The target was an SCP2 domain-containing protein from Betaproteobacteria, or possibly one domain of it. Its site combined a helical surface with neighboring loops, and the binder was a 77-residue minibinder.

Target sequence: MKKTTTKKVAGEETGVPAQLKALFRSFSKLAEQAGEGRPLLRGLRVAHDPTADRFVVVHAGSRVEFVLTITGDSATRHAEVECRAMDTAGATEASPIASFQFDERGVITESTVSELANEKVDITSGAWSVVAAVLWKNMHAQV

Starting binder: SEEEKIFEKIKKEAVKEFLEVLKDKSLSKKERQKKKNEVEDEHALKLPEAGLSVEYMLRLAKTLRAVEKKYNKLMGN

In silico complex, binder last:
């Protein structure tokens, strides 16, 4: 894969890690828009973390935390996102209800919900698919 | 399978309604997008009521995106 980045002198991260963080931020903004015009996701809100490595989706009385981890070495660098249910006190479940990985193009390469593979996190249809699937799993996770 | 039969019925109904939205020339761009979303979500809500898993919701979404792509290609858009 060709590595293409735009570096600014502003002293910020560059390269693939910066690209992955930018994709996650784009995803969080699209997730914030996911409830607009969608009866299934009506009332959805997103609570952002100042660091941009984390956000919380709030919908129908449920809270789900999305946490970004950038992993791999320079040859295998990718994003991993773990999605965890939260209680009202802000504590998260030990086991994620869903997880997925995406590459520097924003393409989901692996996912616990297999139908999310090949969706893009930085376009509306992909972001909505991920959020809807995760919230669906959260709603139907009663064992 | 019984699940596939149920899904095919829901899918057929959704595609029919979705195409009507695509063909409705009285709709503005914003109105059309809103109705497309409503058609998809209305039918997706039938899936858990029928015991179908989240994978079927994602399959429905992909089907409707393909229908729209084909429609737009046919219409030269």
């Amino acid at each position: 894969m060709k590595k293409t980045t735009t570096k600014k002198v502003a002293g910020e991260e560059t390269g693939v890690p910066a690209q992955l963080k930018a994709l996650f931020r784009s995803f969080s903004k699209l997730a914030e828009q996911a409830g607009e015009g969608r009866p299934l996701l009506r009332g959805l809100r997103v609570a952002h973390d100042p660091t941009a490595d984390r956000f919380v989706v709030v919908h129908a009385g449920s809270r789900v935390e999305f946490v970004l981890t950038i992993t791999g070495d320079s040859a295998t660098r990718h994003a991993e996102v773990e999605c965890r249910a939260m209680d009202t006190a802000g504590a998260t479940e030990a086991s994620p209800i869903a997880s997925f990985q995406f590459d520097e193009r924003g393409v989901i390469t692996e996912s616990t919900v297999s139908e999310l593979a090949n969706e893009k996190v930085d376009i509306t249809s992909g972001a909505w698919s991920v959020v809807a699937a995760v919230l669906w799993k959260n709603m139907h996770a009663q064992v | 399978s019984e699940e596939e039969k149920i899904f095919e019925k829901i899918k057929k109904e959704a595609v029919k309604e979705f195409l009507e939205v695509l063909k409705d020339k009285s709709l503005s761009k914003k109105e059309r997008q809103k109705k497309k979303n409503e058609v998809e979500d209305e039918h997706a809500l039938k899936l858990p009521e029928a015991g179908l898993s989240v994978e079927y919701m994602l399959r429905l979404a992909k089907t409707l995106r393909a229908v729209e792509k084909k429609y737009n290609k046919l219409m030269g858009n």

The binder's second helix lay along the target's R38, P39 and L40 and reached W136. Its third helix ran past target residues E115, E119, A132, A133 and W136. Every structure and outcome here came from a prediction model, and none was measured in a laboratory.

## Round 1: L47->Y

We began with L47->Y in the binder's second helix, where leucine only grazed the target's W136. Predicted binding was greatly reduced, so the starting sequence remained the working design. The variant could not be placed reliably, leaving the cause unclear.

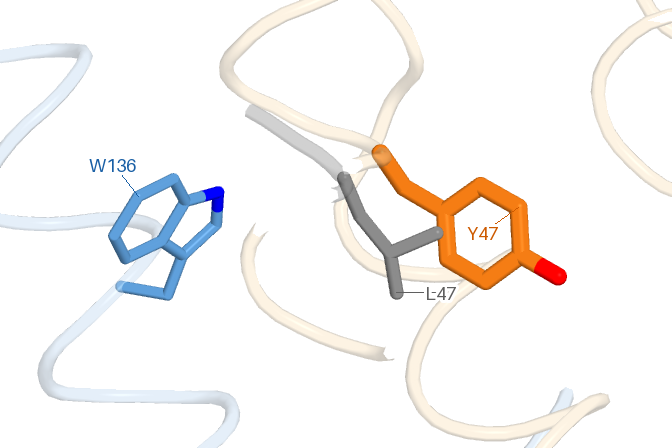
L47->Y near target W136, with the old side chain gray, the new one orange and target residues blue. Only one of the repeated predictions is pictured each time, with dashes for its possible hydrogen bonds; some don't hold up in repeat predictions, and the text doesn't count them.

## Round 2: D41->Y

D41->Y replaced an aspartate that formed a salt bridge with target R38, touched P39 and L40, and hydrogen-bonded to the L40 backbone. The variant was expected to be a much weaker binder and was dropped. Its placement was uncertain, but losing a small acid suited to both arginine and backbone was a plausible cause.

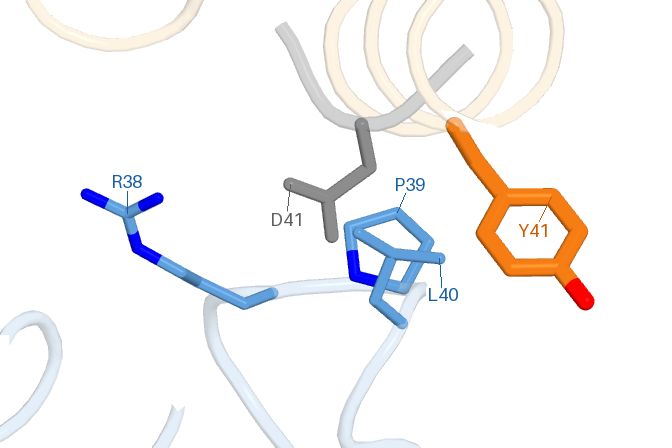
D41->Y beside target R38, P39 and L40.

## Round 3: L45->F

Further along that helix, L45->F enlarged a side chain resting against target L40. Predicted binding was reduced, and leucine stayed. No dependable arrangement emerged, though a rigid ring may have fitted less easily than leucine.

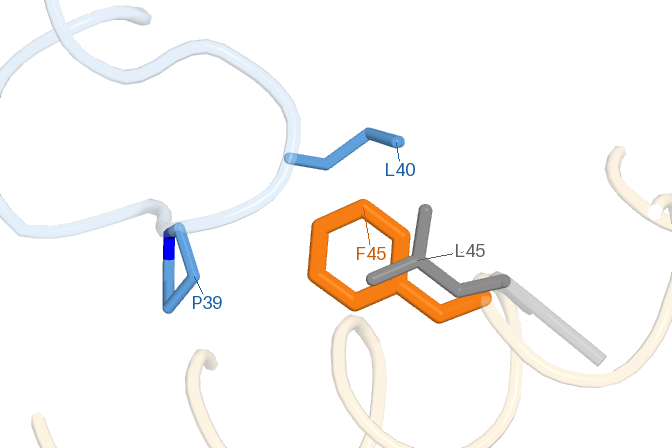
L45->F with target P39 and L40.

## Round 4: V54->Y

In the third helix, V54->Y altered a valine nestled against target A133 and W136. Predicted binding fell sharply, and the mutation was discarded. The model settled on no trustworthy complex; perhaps the space was too tight for an aromatic ring.

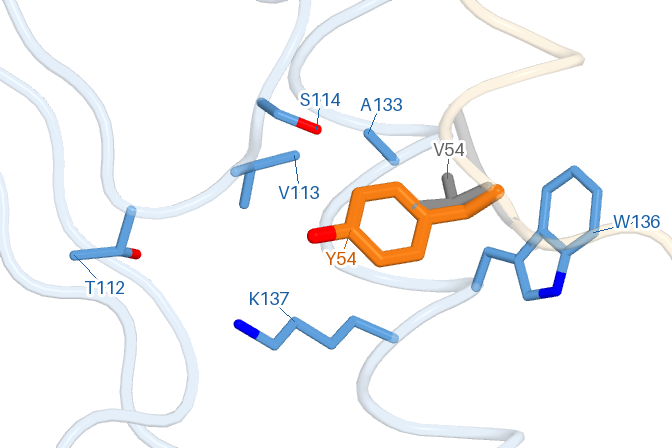
V54->Y among target V113, A133, W136 and K137.

## Round 5: L52->Q

L52->Q changed a binder loop residue that just brushed target W136. A much weaker binder was expected, so we kept leucine. The variant had no reliable placement, and so faint a contact did not explain the loss.

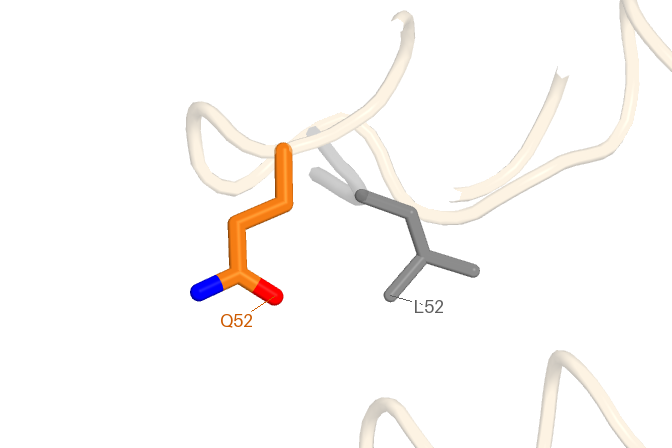
L52->Q laid onto the earlier design's pose, with no target residue close enough to draw.

## Round 6: M57->K

M57->K put a charge in the third helix, where methionine lay against target A132, A133 and W136. Predicted binding was strongly reduced, and the working design stood. The geometry was uncertain, but burying a charge on this nonpolar patch was probably costly.

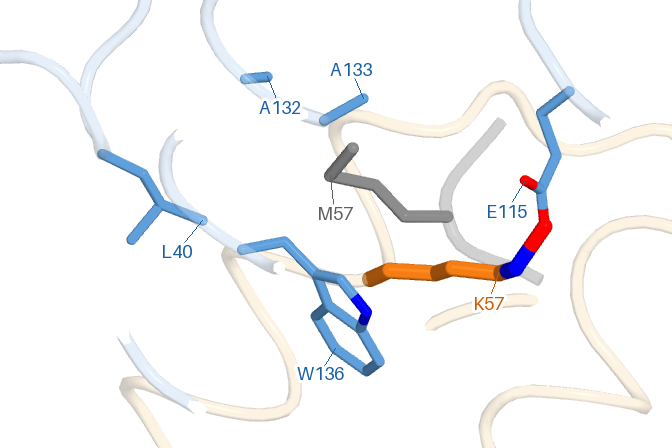
M57->K facing target A132, A133 and W136.

## Round 7: P48->K

P48->K replaced a second-helix proline that touched target W136. This variant was expected to be a much stronger binder and became the working design.

Lysine kept the W136 contact and reached M139, although binder residues N37, L45 and R65 lost some packing. Its long carbon chain may have suited those nonpolar neighbors. Removing proline, which lacks the backbone hydrogen that helices use for bonding, may also have steadied the helix.

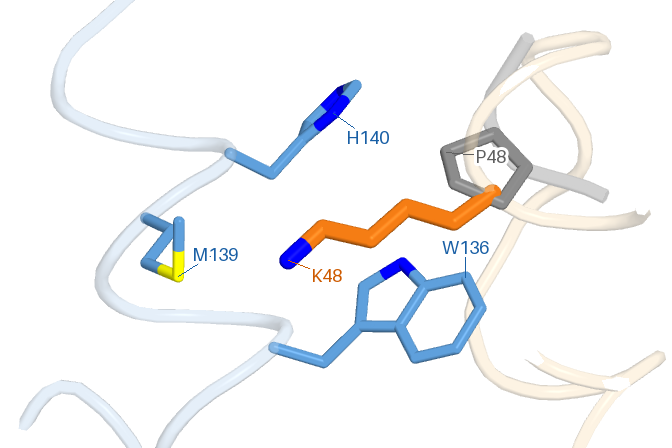
P48->K near target W136, M139 and H140.

## Round 8: N37->Y

N37->Y changed a second-helix asparagine that hydrogen-bonded to the backbone of target G37. Predicted binding improved, and the mutation was carried forward. Tyrosine gave up that bond and settled against R38 and W128, probably because its broad ring suited the flat faces of arginine and tryptophan.

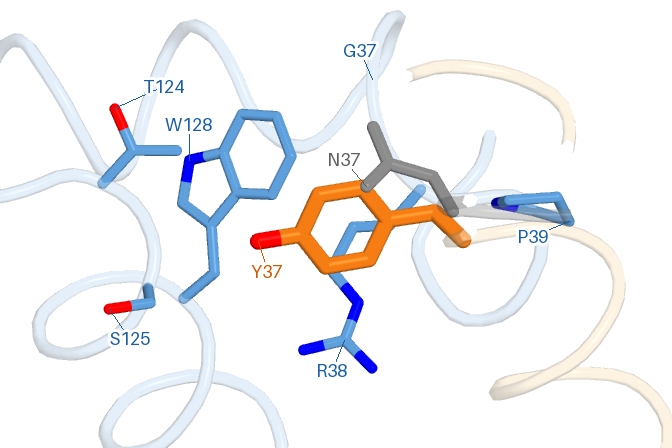
N37->Y with target G37, R38 and W128.

## Round 9: A61->W

A61->W enlarged a third-helix alanine that had no consistent contact with the target. A stronger binder was expected, and tryptophan joined the working design.

The new ring touched target R38, L40 and A132, apparently filling vacant space between loop and helix. Binder E55 also gained contact with V113 and hydrogen bonds to S114, which may have contributed.

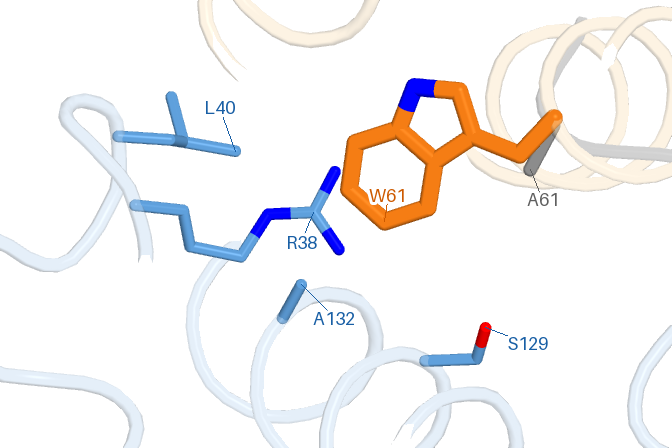
A61->W among target R38, L40, S129 and A132.

## Round 10: S53->N

S53->N exchanged a binder loop serine at the very fringe of target W136. Predicted binding was essentially unchanged, and serine was retained. Asparagine made the same marginal contact, suggesting that either small polar residue would serve.

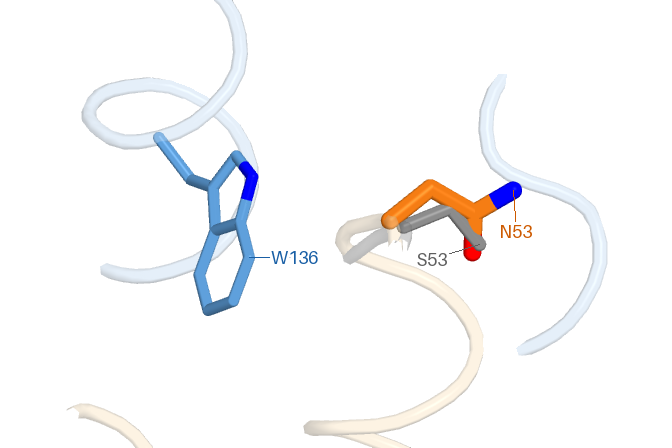
S53->N near target W136.

## Round 11: K62->Q

K62->Q neutralized a third-helix lysine that formed a salt bridge with target E115 and hydrogen-bonded to its backbone. The variant was expected to be a weaker binder and was set aside.

Glutamine kept the backbone bond and added one to E119, but the salt bridge vanished, as did binder E55's contacts with V113 and S114. This acidic area seemed to prefer a positive partner.

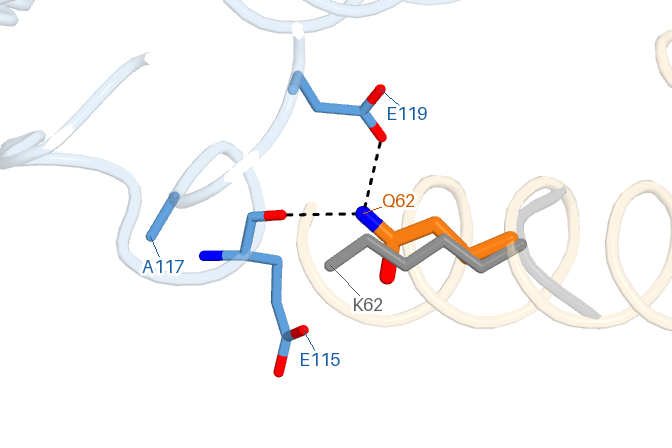
K62->Q with target E115, A117 and E119.

## Round 12: W61->R

W61->R replaced the tryptophan lying against target R38, L40 and A132. Predicted binding was reduced, so tryptophan stayed.

Arginine turned toward other partners, forming a salt bridge with E119 and hydrogen bonds with S125 and S129. Binder E55 again lost V113 and S114. The new polar bonds apparently could not compensate for the space left empty.

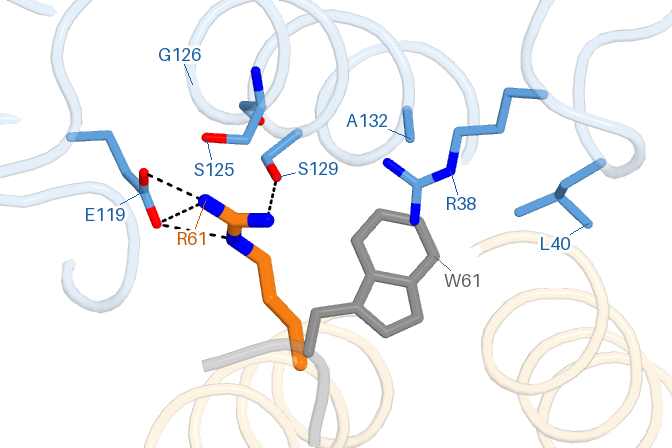
W61->R amid target R38, L40, E119, S125, S129 and A132.

## Round 13: E55->T

E55->T shortened a third-helix glutamate that lay along target V113 to E115, hydrogen-bonding to S114 and the nearby backbone despite sharing E115's charge. The prediction was for a weaker binder, and glutamate remained.

Threonine touched and hydrogen-bonded to E115 alone, while binder R59 lost its E115 contact and K62 its salt bridge. Glutamate's reach probably outweighed the charge repulsion.

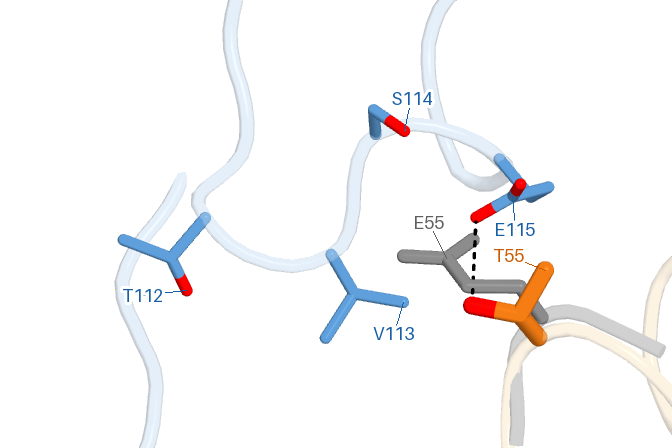
E55->T alongside target V113, S114 and E115.

## Round 14: Y37->E

Y37->E removed the binder ring that rested on target R38 and W128. Predicted binding dropped steeply, and we kept tyrosine. Glutamate touched R38 without forming a salt bridge and lost W128. As with the original asparagine, a polar side chain seemed a poor substitute for an aromatic face.

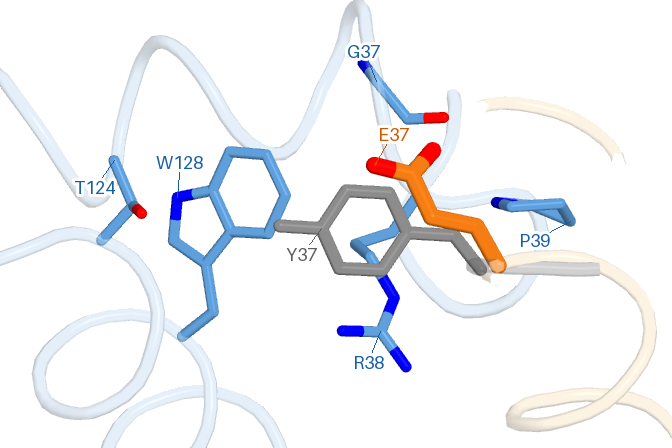
Y37->E near target R38 and W128.

## Round 15: R59->E

R59->E reversed the charge of a third-helix arginine lying against target E115. The result was expected to be a far weaker binder and was not kept. The new glutamate sat close to E115, and binder E55 lost V113 and S114. Repulsion between the acids was the likely cause.

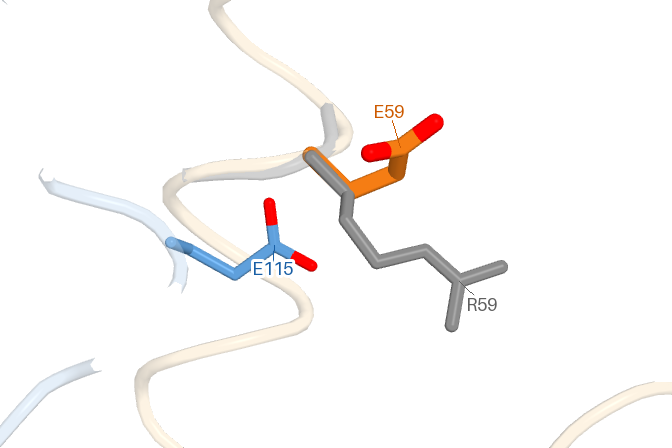
R59->E next to target E115.

## Round 16: L58->W

L58->W enlarged a third-helix leucine tucked among target E115, L116, S129 and A133. Predicted binding was greatly reduced, so leucine stayed.

The binder shifted, and tryptophan met V113, A133, W136 and K137. Other contacts rearranged, with binder K48 losing W136 and V54 leaving A133 and K137 for H140. The ring was probably too large for leucine's pocket.

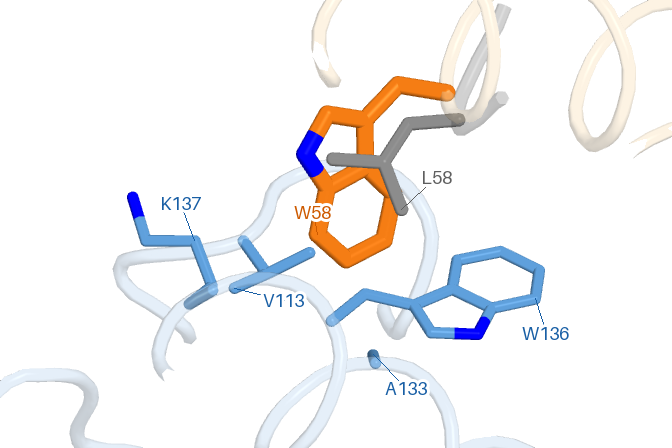
L58->W with the old binder laid onto the new pose, near target V113, A133, W136 and K137.

## Round 17: V54->F

V54->F replaced the binder valine that by then touched target A133, W136 and K137. A much weaker binder was expected, and the working design was unchanged.

Phenylalanine kept those partners and added V113, while neighboring binder E55 lost V113 and S114. Since tyrosine had also fared badly, bulk seemed a likelier problem than tyrosine's hydroxyl.

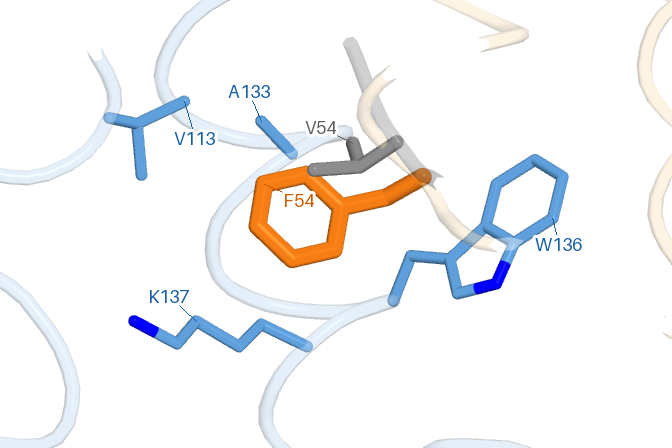
V54->F among target V113, A133, W136 and K137.

## What the predictions favored

The best design was the one from round 9, carrying P48->K + N37->Y + A61->W. Its interface was modelled with confidence, and it was expected to be a much stronger binder than the starting sequence.

Final binder: SEEEKIFEKIKKEAVKEFLEVLKDKSLSKKERQKKKYEVEDEHALKLKEAGLSVEYMLRLWKTLRAVEKKYNKLMGN

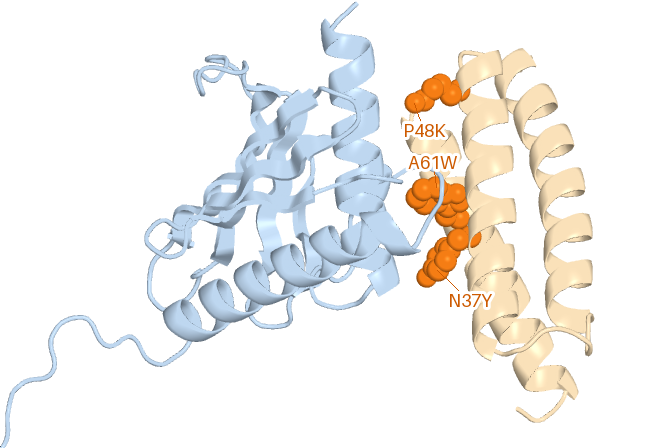
The whole final complex, with the target pale blue, the binder pale orange and side chains that differ from the start as orange spheres.

Around the target's R38, the predictions favored aromatic binder residues: Y37 reaching W128, and W61 reaching L40 and A132. They also favored keeping the acidic D41 against R38 and leucine at 45 against L40. Along the helix bearing A133 and W136, they favored moderately sized nonpolar residues at binder positions 54, 57 and 58, with lysine over proline at 48.

Near the target's E115, the preference was for positive R59 and K62 on the binder, with E55 long enough to hydrogen-bond to S114. Binder E40 and R65 formed salt bridges with R38 and E119, though neither was varied.

The changes to avoid were aromatic rings at binder positions 41, 45, 47, 54 and 58, glutamine at 52, lysine at 57, arginine at 61, and glutamate at 37 or 59. Broadly, the predictions favored large rings where there seemed to be room, and smaller side chains where the fit was already close.